# Swapping residues in a minibinder for a Streptomyces DUF2188 protein

The target was a DUF2188 domain-containing protein from Streptomyces.

Target sequence: MYKIQFRNPQGHLVTAQNRDAETIQKLADKARRDMPETHELRVREVVMDQASGDFIWADCTADFTR

Starting minibinder sequence: SPNKETKVTIRRLPGDRVEVIITFKGEPPIVIRLKLKKYPKKSKSTQIFKLPDGRIIIVQIDIENKKVTNIFIIDPNADEFDDDQ

This is the structural model for those sequences.
Amino acid sequence: MYKIQFRNPQGHLVTAQNRDAETIQKLADKARRDMPETHELRVREVVMDQASGDFIWADCTADFTR
Amino acid sequence: SPNKETKVTIRRLPGDRVEVIITFKGEPPIVIRLKLKKYPKKSKSTQIFKLPDGRIIIVQIDIENKKVTNIFIIDPNADEFDDDQ
């Protein structure tokens, strides 16, 4: 499960959740095309923290911005 | 994380329905219930919900598979991303 957040050209915060990495990649590409100067974009993935056994949101923005 | 974050839950209901539950930080849950109607010539549907405070929720549905494929939350008043710590 992924969560992507970005600002649209109107300055509004857009949040989307999807389990499909290809869909998240398309959203990230669109956000970067629409806002080339700022790159206000963050992607996180749900992962299990091995130490606690809890699910957490881990930053994976670099995986979608190459 | 001990901090609250926006949470989205999707449940299938009887009668070809889906329930989308959206929980924003410090707010009561928002519950959206959708009927997954048959559209013989369409494979997807987009539903748009405008909240009284100006937020917009967009739900995209795969009609053939009777599942939600995307949820977008547009917040004109949010100053920052969700807390990730």

Every structure and binding outcome described here came from computation rather than experiment.

## F81H

The binder's F81 sat in a loop, its ring nestled among the target's Q5, F6, L13, E40, L41 and R42. The predicted effect of swapping it for histidine was strongly negative for binding. The variant could not be placed reliably on the target, probably because a smaller, more polar ring suited this partly hydrophobic pocket poorly.

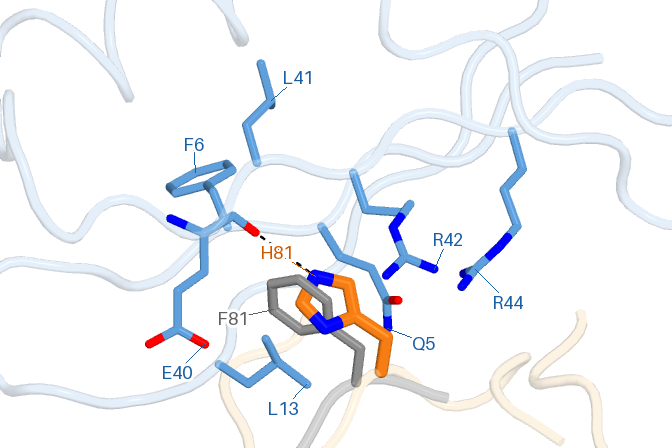
F81H, with the old side chain in gray, the new one in orange, and target residues including F6, L13, L41 and R42 in blue. Only one of the repeated predictions is pictured each time, with dashes for its possible hydrogen bonds; the text follows the consensus of the predictions, so the two can differ.

## D75W

D75, in the binder's sixth strand, shared a backbone hydrogen bond with the target's L13. In the predictions, D75W rendered the binder far less potent at binding, and no dependable bound arrangement emerged. Tryptophan has the same backbone groups, so its bulk or the lost charge may have disturbed the strand pairing indirectly.

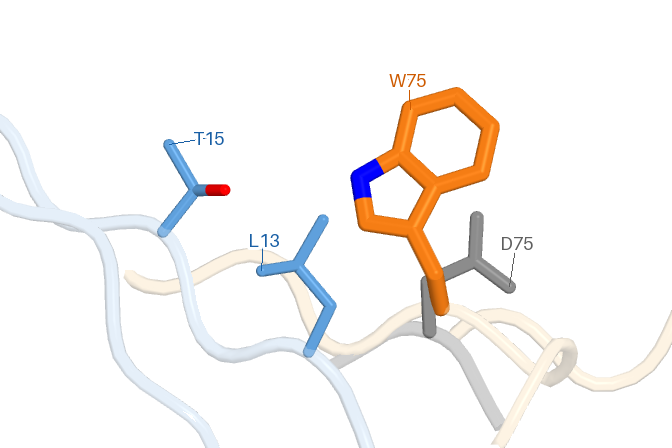
D75W, overlaid on the earlier design's pose beside target residues L13 and T15.

## K67R, F72Q and D83E

In the binder's sixth strand, K67 had no lasting target contact, while F72 rested against the target's A16 and L27. The binder's loop residue D83 only grazed the target's R44.

The computed binding verdict for the three swaps together was a plain worsening, with the binder's position left uncertain. Putting polar glutamine on a hydrophobic patch was a plausible cause, but this variant could not separate the swaps.

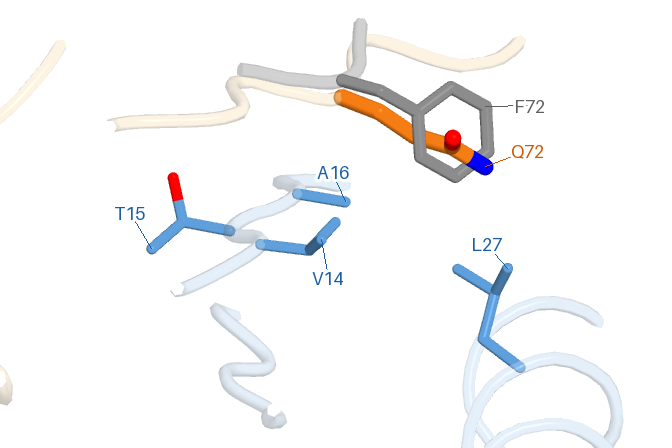
F72Q near target residues V14, T15, A16 and L27.

## D82Q

The binder's loop residue D82 formed a salt bridge with the target's K3, leaned on Q5, and made backbone hydrogen bonds to Q5 and R42. D82Q appeared highly detrimental to predicted binding and gave no trustworthy complex. Glutamine is neutral and longer, so it likely cost both the attraction to the target's lysine and the close local fit.

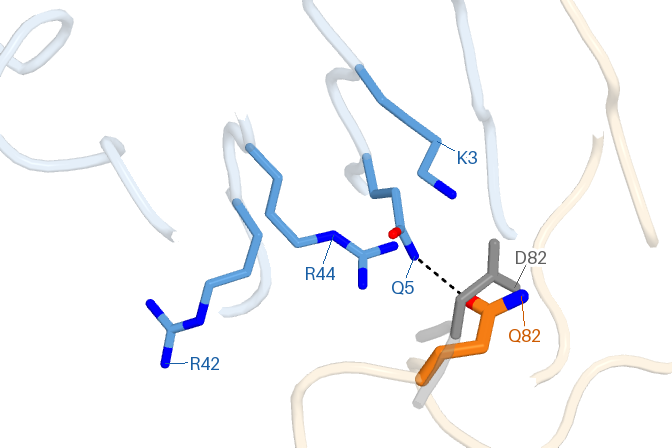
D82Q with target residues K3, Q5, R42 and R44.

## I71W, P76M and E80D

The binder's I71, in the sixth strand, brushed the target's T15, A16 and Q17. In the following loop, P76 lay against the target's H12, and E80 skimmed the target's R7 and L13.

Modelled with the target, this triple variant was seemingly a much weaker binder, with no settled binding position. Tryptophan could have crowded the strand, or losing proline could have loosened the loop, but no single swap could be blamed.

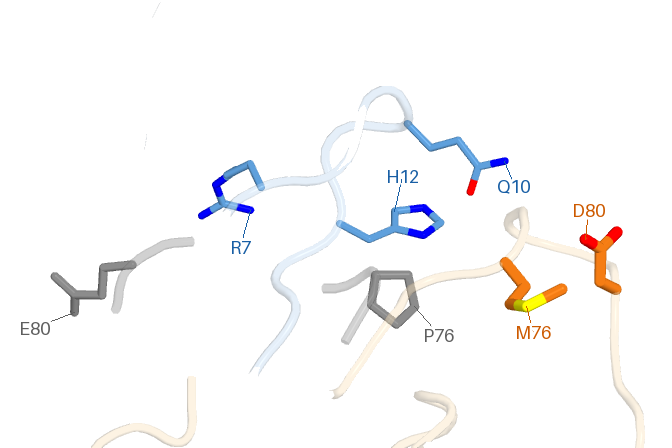
E80D and P76M, overlaid on the earlier design's pose near target residues R7, Q10 and H12.

## E5P

E5, in the binder's N-terminal loop, made a salt bridge with the target's K3, and both touched and hydrogen-bonded to the target's W57. The effect of E5P on computed binding was sharply negative. Its contacts could not be read with confidence, but proline restricts the backbone and may have forced the loop into an unsuitable shape.

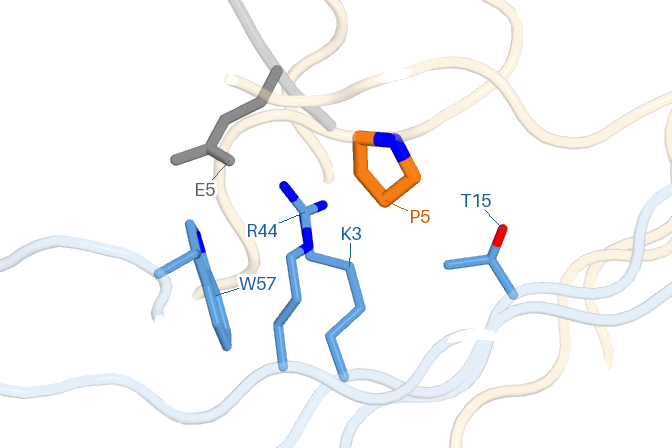
E5P, overlaid on the earlier design's pose with target residues K3, T15, R44 and W57.

## N70K

From the sixth strand, the binder's N70 hydrogen-bonded to the target's N18. N70K was predicted to leave the binder much less potent at binding, and the model found no convincing placement for it. A long, charged lysine was probably a poor stand-in for a compact amide.

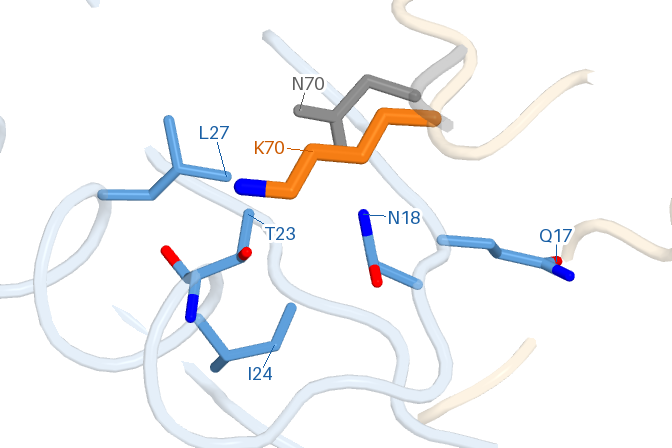
N70K, overlaid on the earlier design's pose near target residues Q17, N18, T23, I24 and L27.

## F72W

This swap enlarged the binder's F72, the ring lying on the target's A16 and L27. The verdict from modelling was that binding worsened. The bound arrangement became uncertain, suggesting that the patch could not readily accommodate tryptophan's larger ring system.

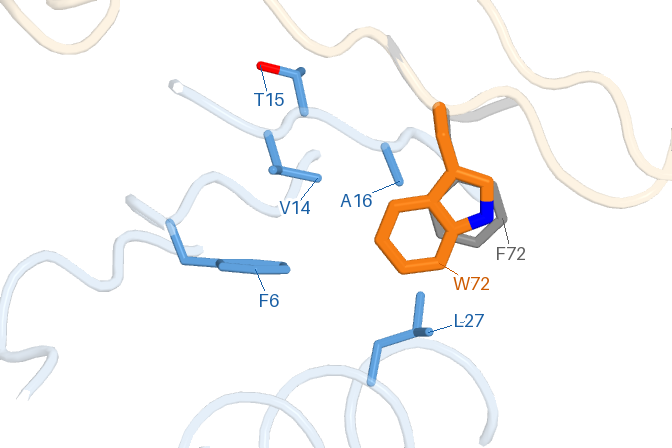
F72W among target residues F6, V14, T15, A16 and L27.

## F72V

Here the same binder phenylalanine, against the target's A16 and L27, became valine. F72V appeared roughly inconsequential for predicted binding, and the starting design remained the best design so far.

Valine made only glancing contact with the target's V14, T15 and A16. An aromatic ring thus seemed optional, perhaps because valine was still hydrophobic and well suited to a strand.

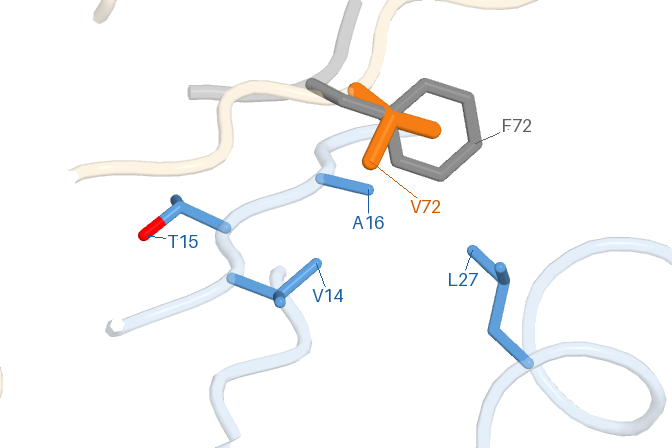
F72V beside target residues V14, T15, A16 and L27.

## N70Y

Tyrosine replaced the binder's N70, the hydrogen-bond partner of the target's N18. In the modelled complex, N70Y looked like a far weaker binder and lacked a well-defined position. Together with N70K, this suggested that the site needed a short polar group and tolerated large side chains poorly.

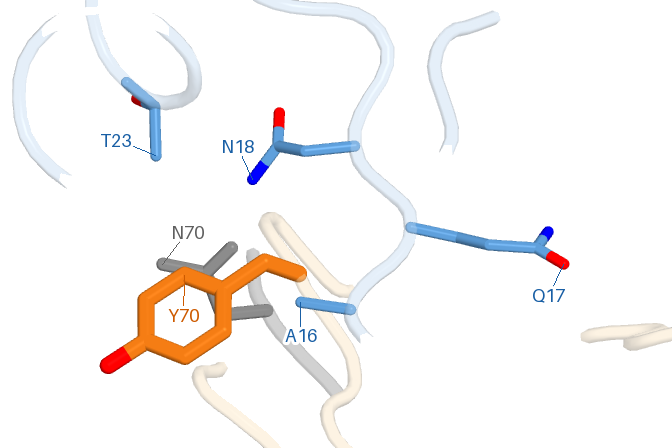
N70Y, overlaid on the earlier design's pose near target residues A16, Q17, N18 and T23.

## K7N

K7, in the binder's first strand, had no consistent contact with the target. The predicted effect of K7N on binding was positive, and this variant became the best design so far.

The asparagine only brushed the target's Q17 and W57, while the binder's E5 lost its hydrogen bond to W57. These contacts did not explain the gain.

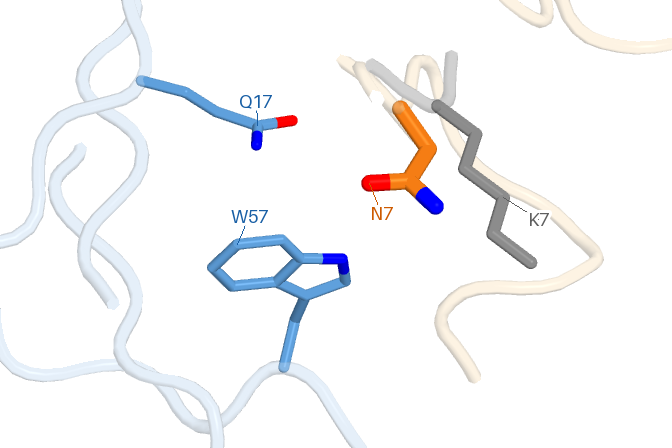
K7N with target residues Q17 and W57.

## I71L

With K7N carried forward, leucine replaced the binder's I71, which lightly touched the target's T15, A16 and Q17. I71L rendered the binder far less potent in the binding predictions, and no reliable complex formed in the model.

Such faint contacts hardly accounted for so large a drop. Isoleucine branches at its beta carbon, next to the backbone, which favors strands; moving that branch outward may have unsettled the sixth strand.

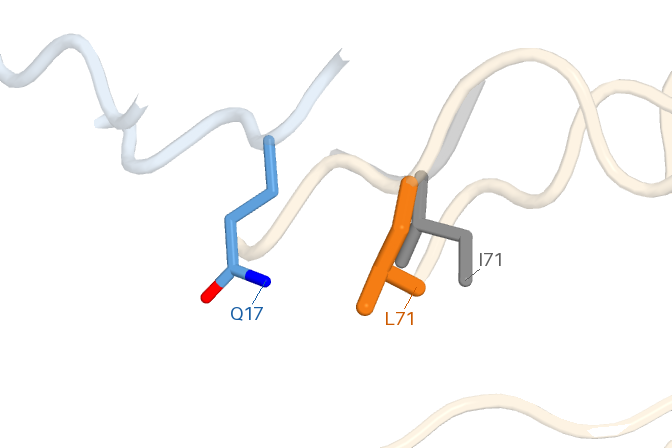
I71L next to target residue Q17.

## E5G

In the best design so far, the binder's E5 formed salt bridges with the target's K3 and R44 and rested on W57. The computed binding verdict for E5G was an improvement, and it was kept alongside K7N.

Glycine made no lasting target contact itself. However, the binder's T6 now lay against the target's T15, and the binder's Q85 gained a backbone hydrogen bond with the target's W57. Given the earlier result with proline, backbone freedom may have mattered more here than glutamate's contacts.

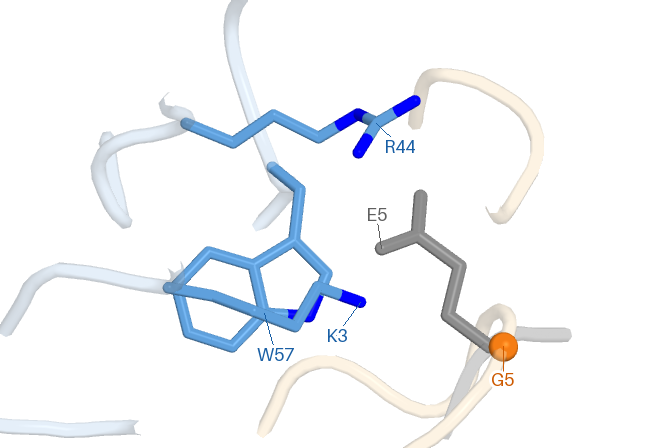
E5G near target residues K3, R44 and W57.

## I74N

The binder's I74, in the sixth strand, pressed against the target's H12 and V14. I74N appeared severely detrimental to predicted binding, leaving the binder without a credible position on the target. Polar asparagine probably covered this surface poorly, and it is also less inclined than isoleucine to form a strand.

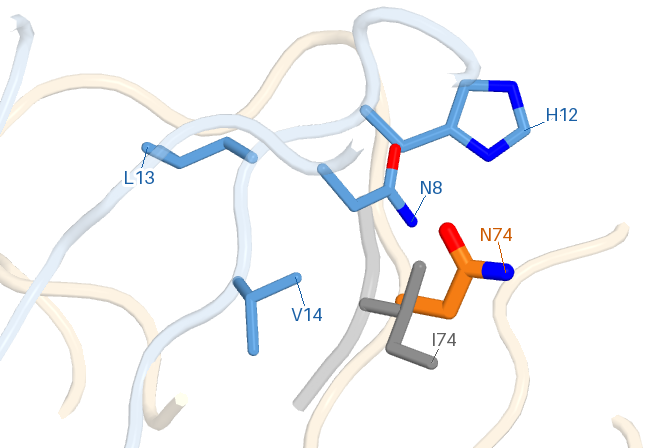
I74N, overlaid on the earlier design's pose beside target residues N8, H12, L13 and V14.

## P2W, V18A and I71V

The binder's P2, in the N-terminal loop, rested on the target's W57. The binder's V18, in the second strand, had no regular target contact, and its I71 grazed the target's T15, A16 and Q17. Modelled in complex, the variant was seemingly a stronger binder, and all three swaps joined the best design so far.

W2 spread across the target's V46, F55 and W57 and made a backbone hydrogen bond to W57. A18 still lacked steady contact, and V71 kept the same light touches. Elsewhere, the binder's N7 gained a hydrogen bond to the target's Q17, and the binder's D84 gained a salt bridge to the target's K3 and contact with R44. The bond between the binder's Q85 and the target's W57 disappeared.

Tryptophan's broader hydrophobic contact offered a tempting explanation, but no variant tested it alone.

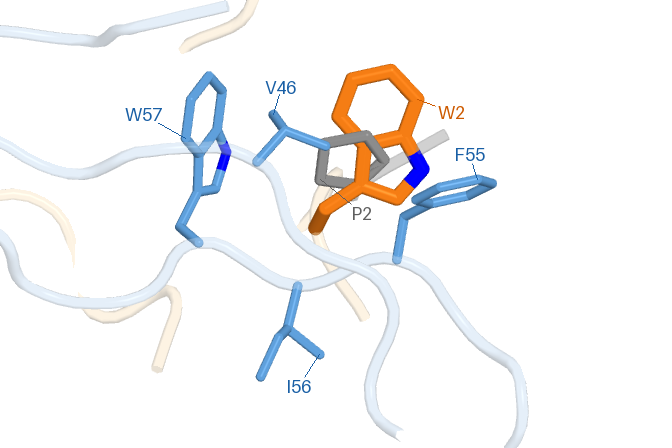
P2W with target residues V46, F55, I56 and W57.

## F81T

The binder's F81 still sat among the target's Q5, F6, L13, E40, L41 and R42. The effect of F81T on modelled binding was negative.

Threonine reached only the target's Q5. The binder's D82 lost its salt bridge to the target's K3 and its backbone bond to Q5, and the binder's T6 came away from the target's T15. The binder's F72 and D83 picked up contacts with the target's V14 and K3, respectively, but these apparently could not make up for an underfilled pocket.

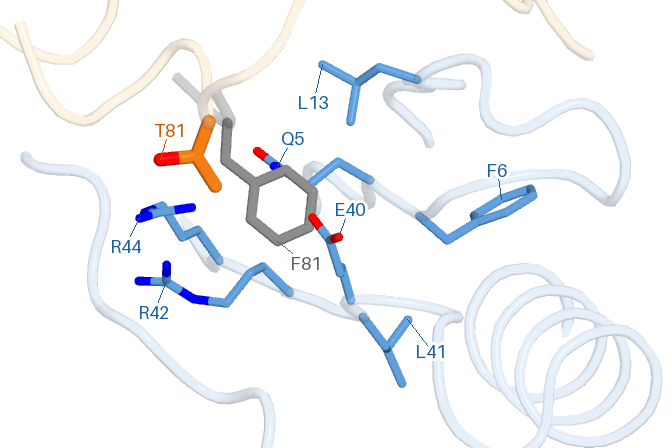
F81T among target residues Q5, F6, L13, E40, L41 and R42.

## D82N

In the best design so far, the binder's D82 lay against the target's K3 and Q5, with a salt bridge to the former and hydrogen bonds to the latter. D82N was predicted to render the binder less potent at binding.

Asparagine held no lasting target contact, and the binder's D79 lost its backbone hydrogen bond to the target's R7. Since asparagine is close to aspartate in size, this result and D82Q both pointed to the missing negative charge.

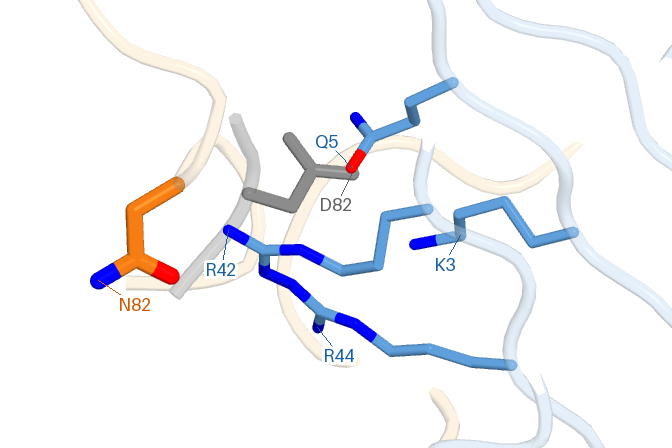
D82N near target residues K3, Q5, R42 and R44.

## P2W, E5G, K7N, V18A and I71V together

The best design overall carried these five swaps. Its predicted binding was far better than the starting design's, and its interface was modelled with confidence.

Final minibinder sequence: SWNKGTNVTIRRLPGDRAEVIITFKGEPPIVIRLKLKKYPKKSKSTQIFKLPDGRIIIVQIDIENKKVTNVFIIDPNADEFDDDQ

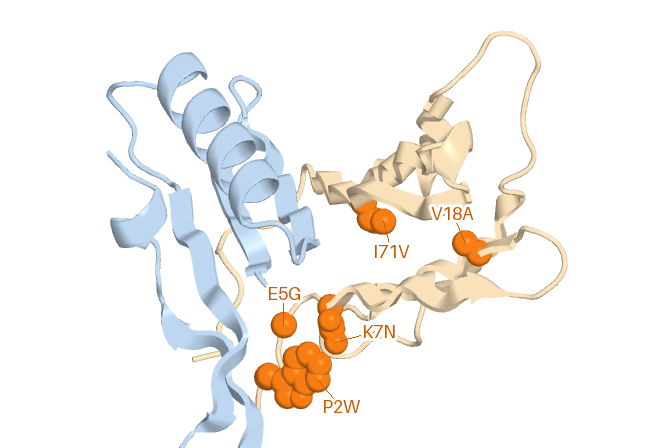
The whole final complex, with the target in pale blue, the binder in pale orange, and side chains that differ from the start as orange spheres.

## What this target wanted from a binder

The predictions favored a binder strand whose backbone, at I73 and D75, paired with the target's T15 and L13. Along that strand, they favored compact, polar asparagine at 70, beta-branched isoleucine or valine at 71, hydrophobic phenylalanine or valine at 72, and hydrophobic isoleucine at 74. Beyond it, they favored phenylalanine at 81 to fill the pocket around the target's F6, L13 and L41, and negatively charged aspartate at 82 to meet the target's K3.

Near the binder's N-terminus, glycine at 5 and asparagine at 7 each improved predicted binding. Tryptophan at 2 covered the target's V46, F55 and W57, though its own contribution was never isolated.

The predictions argued against giving the binder proline at 5, large side chains at 70, leucine at 71, tryptophan at 72 or 75, polar replacements at 74 or 81, and neutral amides at 82.